Mutating a minibinder against a pentapeptide repeat protein

The target is a pentapeptide repeat-containing protein from Chloroflexota.

Target sequence: MNKNHLEIILKSDFKDIENWHEQNQYEELDLSGAFFSGKDFSKFDFSRSILDHSTFIDCNLDETVFNSVKFRNATIENVSAKKSIFNRTNFFNSNLKNIDFYGSKFYRCVFTDAKIENISLKSTALYKVSWPATFNHLAN

Starting binder: MSKISLKDLASSVLGALSQLPGIIVTLKSADIDKDSVTLEITLSDEDDPSDKKEVTITFKKKN

Co-folded model of the target and the binder:
């Protein structure tokens, strides 16, 4: 984890993060192991973030961008992630529970060995998505 | 309940459809009942999103 990157994420709104990306093109945000509870990250651009072993609990991720993001071994629970973009997002061995992905787009995503419970994929676009071997928690 | 459920079957088919070359799968809805699962799906060309086909897939228990 880079603690300066964590501080930027916690102190910024989504417009500040857009400006950070403009000034720091192609840089990765190292947020590995970060713990987020009850946070409103709506409209944030987390592109190129390392979120391995991170935790998002009771967060709002609506309209958020996760292009080229690593969520390996992450926990995401009780989260709204409506109309979000997941392009080349790696959820390997993650725990995904009680998530609403309504209207989200998943392009070239990996869910290998993910444990998925109670997610909504209503109105989602799916392209080249690698699901875990036992994907049985589809919800209305 | 058996190891194979209608939910598991529907999820597996959705997974397979999402791997089709050149096709974007939009899951409009999934209606999961005791004896059936119905998927409302739009299949679109990845290079021309206006080229769409609406498809309904129903998995139904026979007994």
């Amino acid at each position: 984890m880079n603690k300066n990157h964590l501080e930027i994420i916690l102190k910024s709104d989504f417009k500040d993060i857009e400006n950070w990306h403009e000034q720091n093109q192609y840089e990765e945000l190292d947020l590995s192991g970060a713990f987020f509870s009850g946070k409103d990250f709506s409209k944030f651009d987390f592109s190129r973030s390392i979120l391995d072993h991170s935790t998002f609990i009771d967060c709002n991720l609506d309209e958020t961008v996760f292009n080229s993001v690593k969520f390996r071994n992450a926990t995401i629970e009780n989260v709204s992630a409506k109309k979000s973009i997941f392009n080349r997002t790696n959820f390997f061995n993650s725990n995904l529970k009680n998530i609403d992905f309504y209207g989200s787009k998943f392009y070239r995503c990996v869910f290998t060995d993910a444990k998925i419970e109670n997610i909504s994929l209503k109105s989602t676009a799916l392209y080249k998505v690698s699901w875990p071997a036992t994907f049985n928690h589809l919800a209305n | 309940m058996s190891k194979i459920s209608l939910k598991d079957l529907a999820s597996s088919v959705l997974g397979a459809l999402s791997q089709l070359p050149g096709i974007i799968v939009t899951l409009k809805s999934a209606d999961i009942d005791k004896d059936s699962v119905t998927l409302e799906i739009t299949l679109s060309d990845e290079d021309d999103p206006s080229d769409k086909k609406e498809v309904t897939i129903t998995f139904k228990k026979k007994n």

All structures and binding effects here are model predictions, and experiments might show otherwise.

The first mutant, I24K+L27Q+D31T, altered the first strand of the starting binder, which had no reliable placement on the target. With these mutations, predicted binding was worse than for the start, which remained the reference. The mutant had no dependable pose either, so contacts offered no explanation.

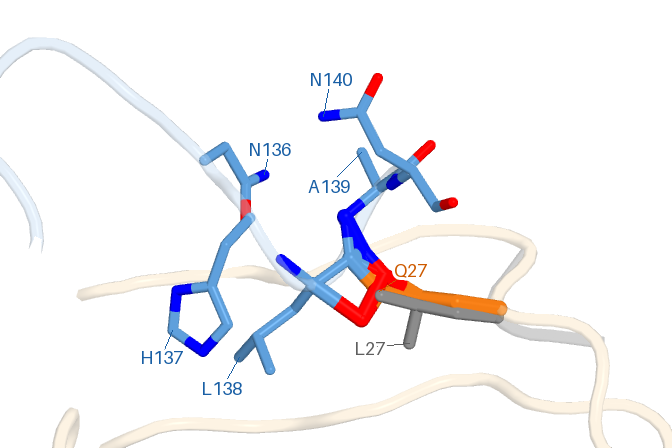
L27Q near target N136 to N140, the old binder overlaid on the new pose, with old side chains gray, new ones orange and target residues blue. Only one of the repeated predictions is pictured each time, with dashes for its possible hydrogen bonds; the text goes by what most predictions agree on, which may be fewer bonds.

I4Q replaced a loop residue with no established contacts. The model suggested that affinity stayed about where it was. The binder still lacked a settled position, and the reference was unchanged.

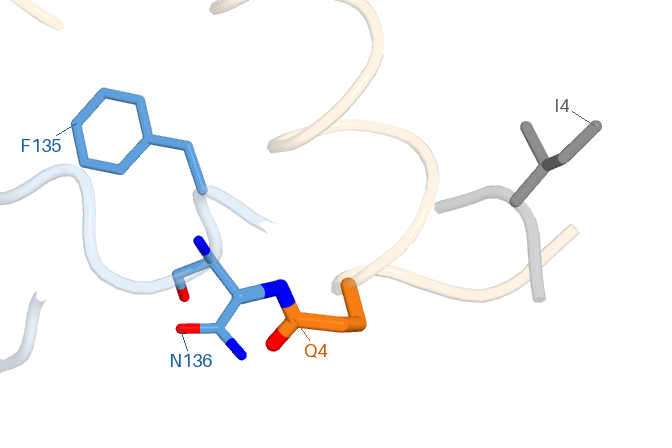
I4Q near target F135 and N136, the old binder overlaid on the new pose.

T26L+A30T+D31P changed three strand residues, again without known partners. I'd call it a predicted loser. No trustworthy pose emerged, though proline, lacking a backbone NH, may have disturbed the strand.

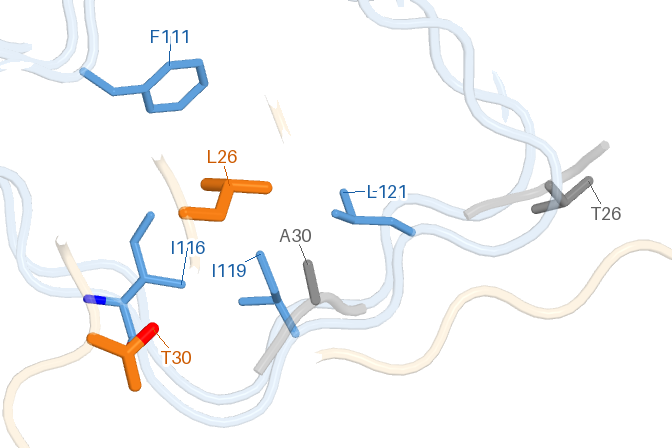
T26L+A30T near target F111, I116, I119 and L121, the old binder overlaid on the new pose.

D8K+S18T changed two residues in the first helix, neither yet placed on the target. With this pair, modelled binding improved, and the mutant became the reference. A credible pose appeared: binder K8 packed against target N136, while binder T18 packed against target L126 and hydrogen-bonded to W131 and, backbone to backbone, K128. Threonine's methyl and hydroxyl plausibly suited this mixed surface, but either mutation could have driven the gain.

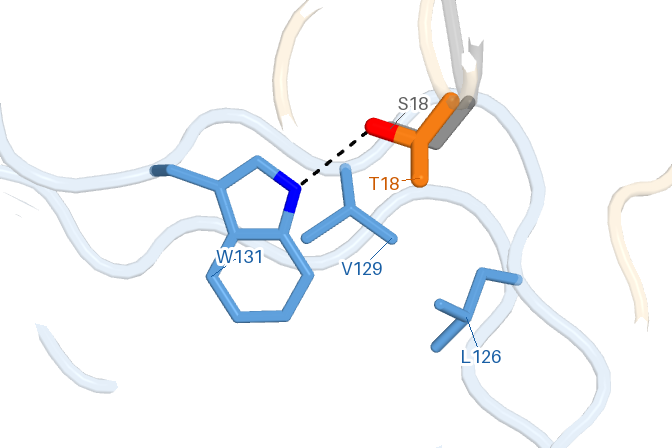
S18T with target L126, V129 and W131.

T26Y replaced a strand threonine that only grazed target S123, T124 and A125. The model suggested higher affinity, and Y26 was carried forward. The ring rested on target A125, binder L14 reached target L138, and binder T18 gained a backbone hydrogen bond with target V129. The broad side chain probably covered the target's strand better.

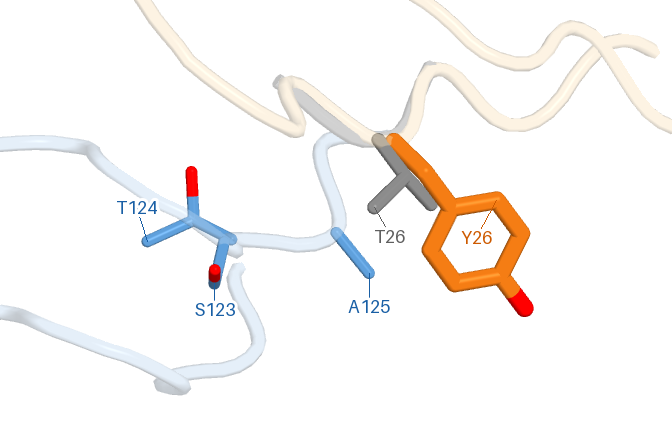
T26Y with target S123, T124 and A125.

G15M added a side chain to a helix glycine that scarcely reached target W131. I'd call it about neutral for predicted binding, and it was not kept. Methionine packed against target W131 and F135, but binder T18 lost its hydrogen bonds to target V129, perhaps cancelling the benefit.

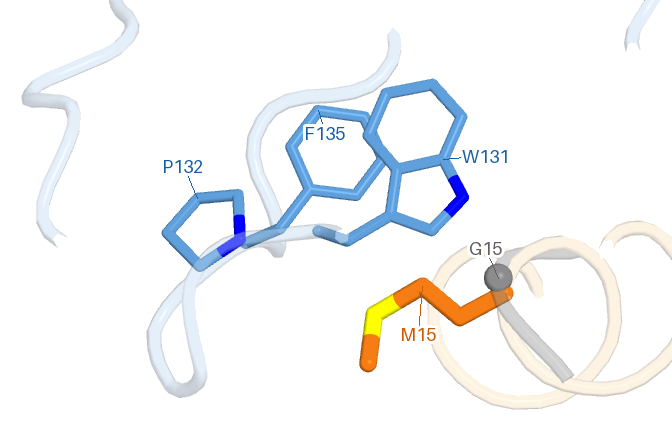
G15M with target W131, P132 and F135.

L27D replaced a strand leucine that packed against target L121 and paired its backbone with S123 and T124. With aspartate, the target was predicted to be engaged about as well as by the reference, which stayed. The pairing survived without the packing. Other contacts were lost, but new hydrogen bonds from binder K8 and S11 to target A133, F135 and N136 may have compensated.

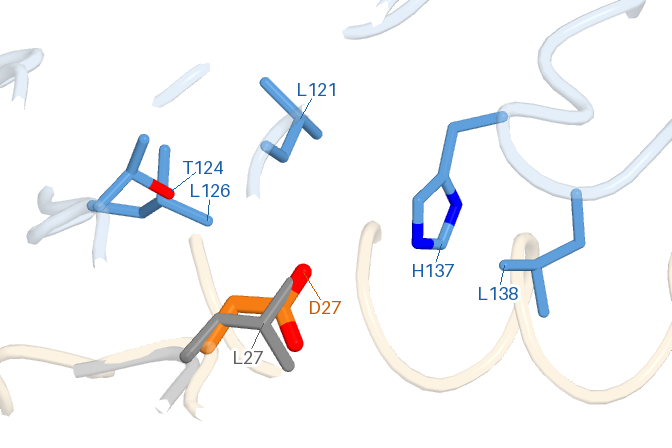
L27D with target L121, T124, L126, H137 and L138.

G15A returned to the glycine lying just within reach of target W131. The model suggested that affinity rose, making this the reference. Alanine packed against that tryptophan, and binder K8 gained a backbone hydrogen bond to target N136, though binder K7 left target H137. A methyl probably filled the gap without displacing binder T18 as methionine seemed to. Alanine also favors helices more than glycine does.

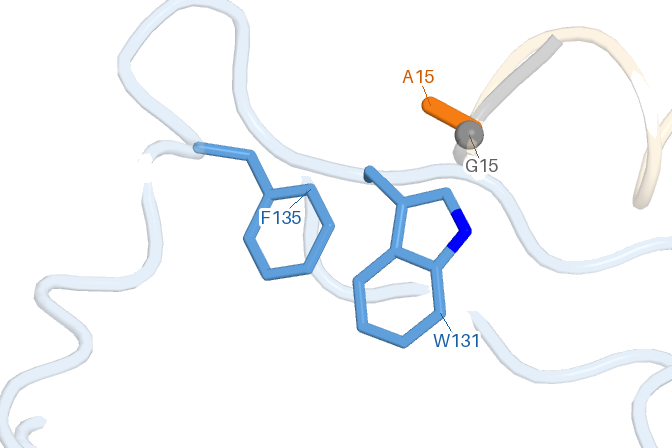
G15A with target W131 and F135.

L27I replaced the leucine lying against target L121. I'd call it a loser in the model. Isoleucine packed against both target L121 and L126, but binder K28 lost its backbone hydrogen bond with target S123. The extra packing may have come at the expense of strand alignment.

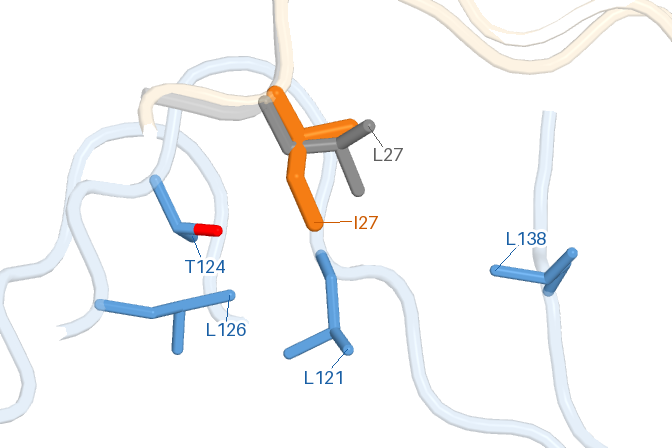
L27I with target L121, T124, L126 and L138.

D31L replaced a strand aspartate in faint contact with target N140. With leucine, predicted binding was far worse than for the reference. The binder no longer had a reliable pose, a collapse that so light a contact did not explain.

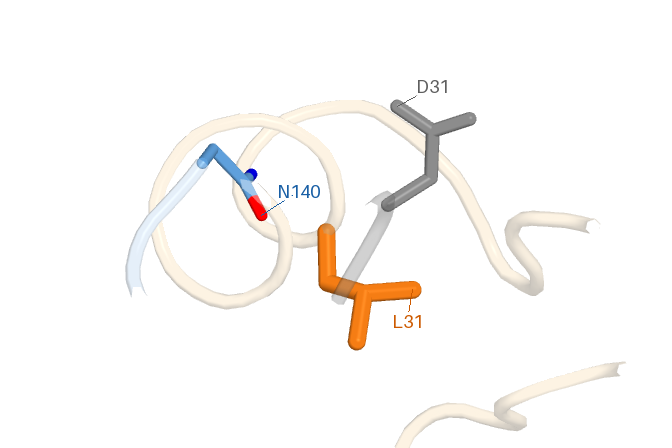
D31L near target N140, the mutant overlaid on the reference pose.

Q19D+Y26I changed a helix glutamine that hydrogen-bonded to the backbone of target V129, and the tyrosine, by then resting on target S123 and T124. The model suggested lower affinity. Binder D19 merely brushed target K128, binder I26 packed on target A125, and binder T18 and K28 each lost a hydrogen bond. Aspartate cannot donate glutamine's hydrogen bond, a plausible cost, although losing the ring could also have mattered.

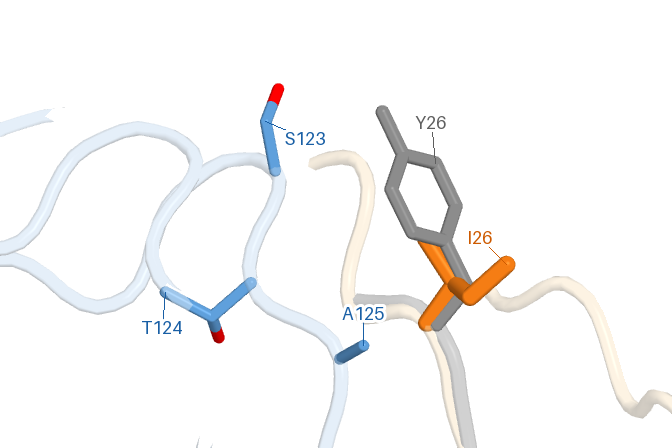
Y26I with target S123, T124 and A125.

K7Q+Y26E+A30I replaced a helix lysine packed against target N136, the same tyrosine, and a strand alanine grazing target N140. I'd call the combination a predicted loser. Binder I30 packed against target L138, but binder Q7 and E26 made only glancing contacts, and binder K8 and K28 lost backbone hydrogen bonds. One new hydrophobic contact apparently could not offset these losses.

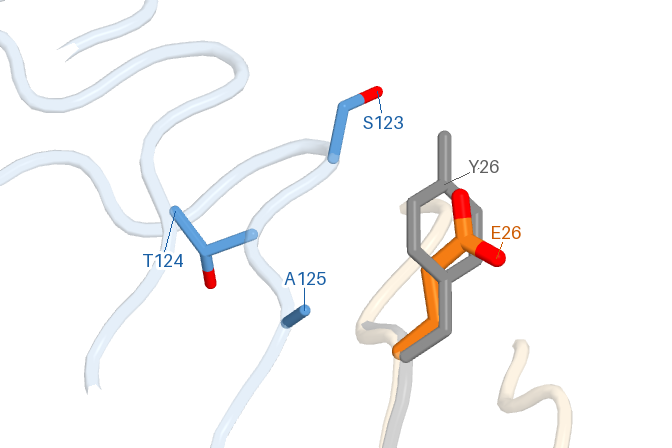
Y26E with target S123, T124 and A125.

A10L+L27N changed a helix alanine just touching target L138 and the leucine packed on target L121. With both in place, computed binding was far worse. Binder N27 kept the strand pairing and hydrogen-bonded to the backbone of target L121, while binder L10 found no lasting partner. Binder K8, T18 and Y26 all lost contacts. Since aspartate was tolerated at position 27, the bulkier L10 was a suspect, though never tested alone.

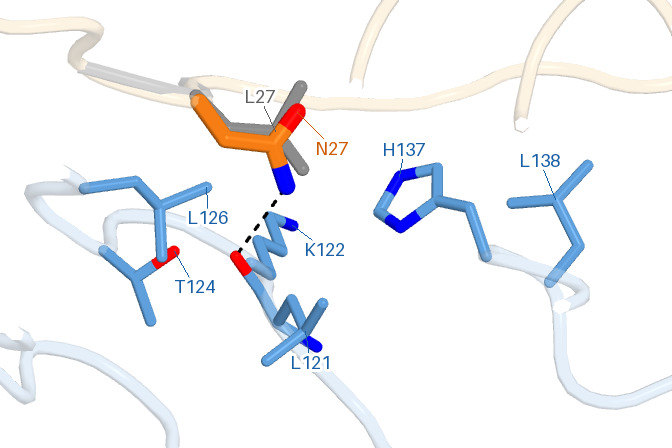
L27N with target L121, K122, T124, L126, H137 and L138.

A15I+Q19Y+A30V replaced binder residues that respectively packed on target W131, hydrogen-bonded to V129 and grazed N140. The model suggested much lower affinity. No dependable pose remained. Three larger side chains may have crowded the interface, but their effects could not be separated.

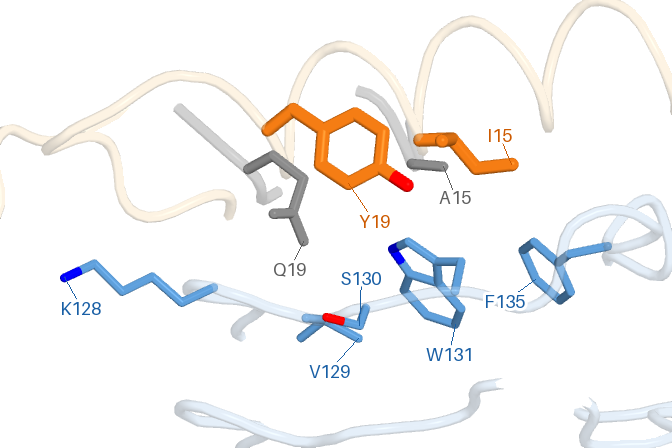
A15I+Q19Y with target K128, V129, S130, W131 and F135.

L27V+S29D+D31I changed the leucine on target L121 and two strand residues lightly touching target K122 and N140, respectively. I'd call it a predicted winner, and it became the reference. Binder D29 formed a salt bridge with target K122, binder V27 kept the backbone pairing, and binder I31 had no stable contact. Binder K7, K8 and S11 gained contacts along the target's terminal loop, although binder K28 lost its backbone bond. The charge pair was an appealing explanation, but no mutant isolated it.

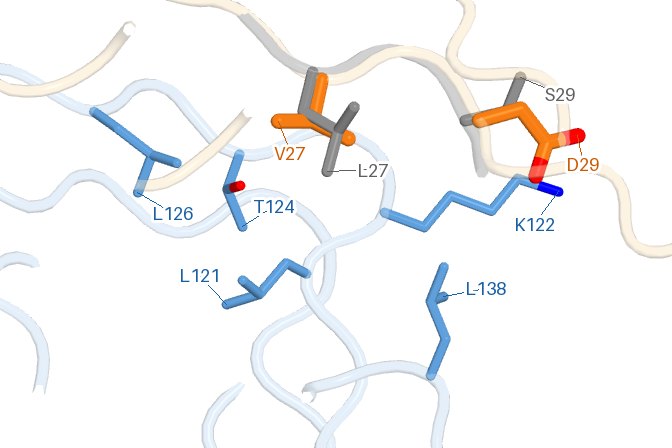
L27V+S29D with target L121, K122, T124, L126 and L138.

I4Q+T18S+L43F changed two residues without lasting target contacts, in the loop and second strand, plus the threonine touching target L126, K128, V129 and W131. With these mutations, modelled binding was far worse. Binder Q4 brushed target N136 and H137, and binder F43 stayed clear. Binder S18 kept most contacts but lost one hydrogen bond to target V129, while binder K7 and K8 lost contacts too. The missing methyl may have loosened the helix, or phenylalanine may have disturbed the fold.

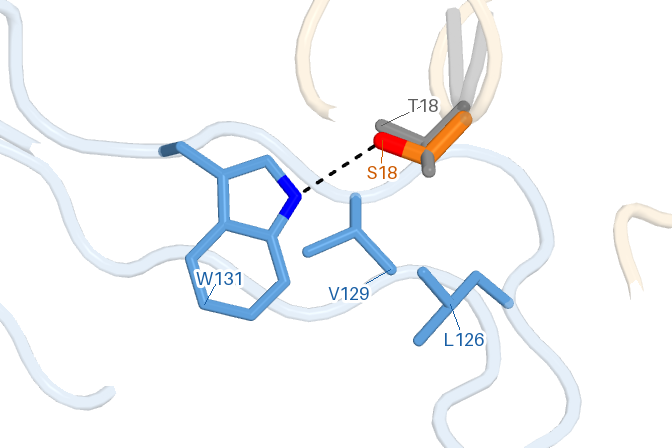
T18S with target L126, V129 and W131.

I4Q was then tried alone, again replacing an isoleucine with no steady partner. The model suggested that affinity fell, unlike its neutral result in the unplaced starting binder. Glutamine skimmed target N136 and H137, and binder Y26 lost a hydrogen bond to target S123, with no clear link between the two. The smaller drop implied that T18S, L43F or both had added to the preceding loss.

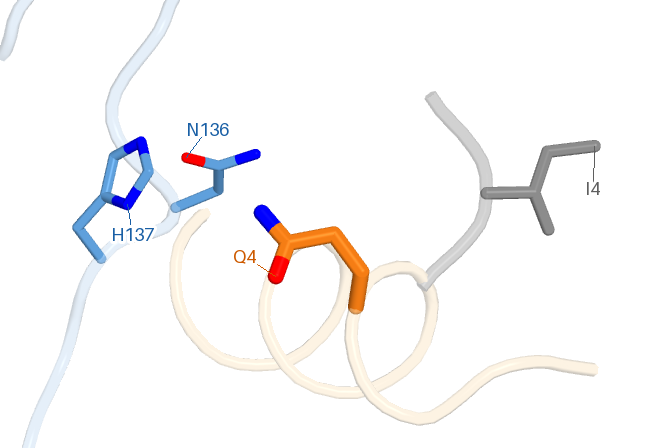
I4Q near target N136 and H137, the old binder overlaid on the new pose.

The best design was therefore D8K+G15A+S18T+T26Y+L27V+S29D+D31I, with a confidently modelled interface and far better predicted binding than the start.

Final binder: MSKISLKKLASSVLAALTQLPGIIVYVKDAIIDKDSVTLEITLSDEDDPSDKKEVTITFKKKN

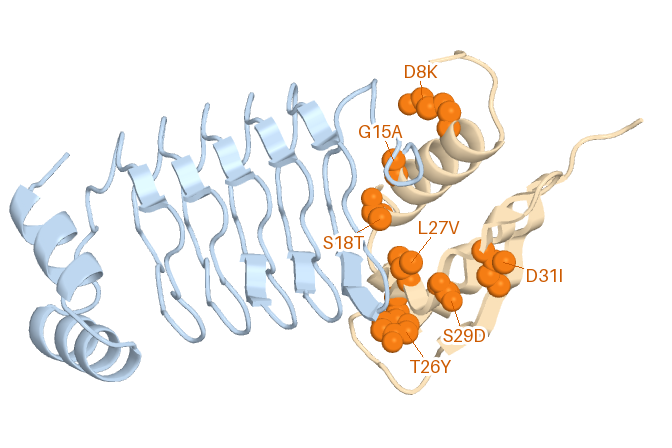
The final complex, target pale blue and binder pale orange, with mutated side chains as orange spheres.

The predictions favor a binder that pairs a strand with the target and lays a helix alongside. On the strand, binder V25 and V27 pair backbones with target L126, S123 and T124. Tyrosine is favored at binder position 26, and an acid at 29 complements target K122. Binder I24 and E46 meet target Y127, while binder A30 and I32 cover target L138.

On the helix, the predictions favor small alanine at binder position 15 against target W131 and F135, threonine at 18 for packing and hydrogen bonding, and a donor such as glutamine at 19 for the backbone of target V129. Binder L14 packs on target L126, and binder K7, K8 and S11 hold the target loop from A133 to L138.

The predictions disfavor I4Q, L27I and D31L, each tested alone, and more tentatively bulk at binder positions 10 and 15. Added packing tended not to help when existing hydrogen bonds were lost with it.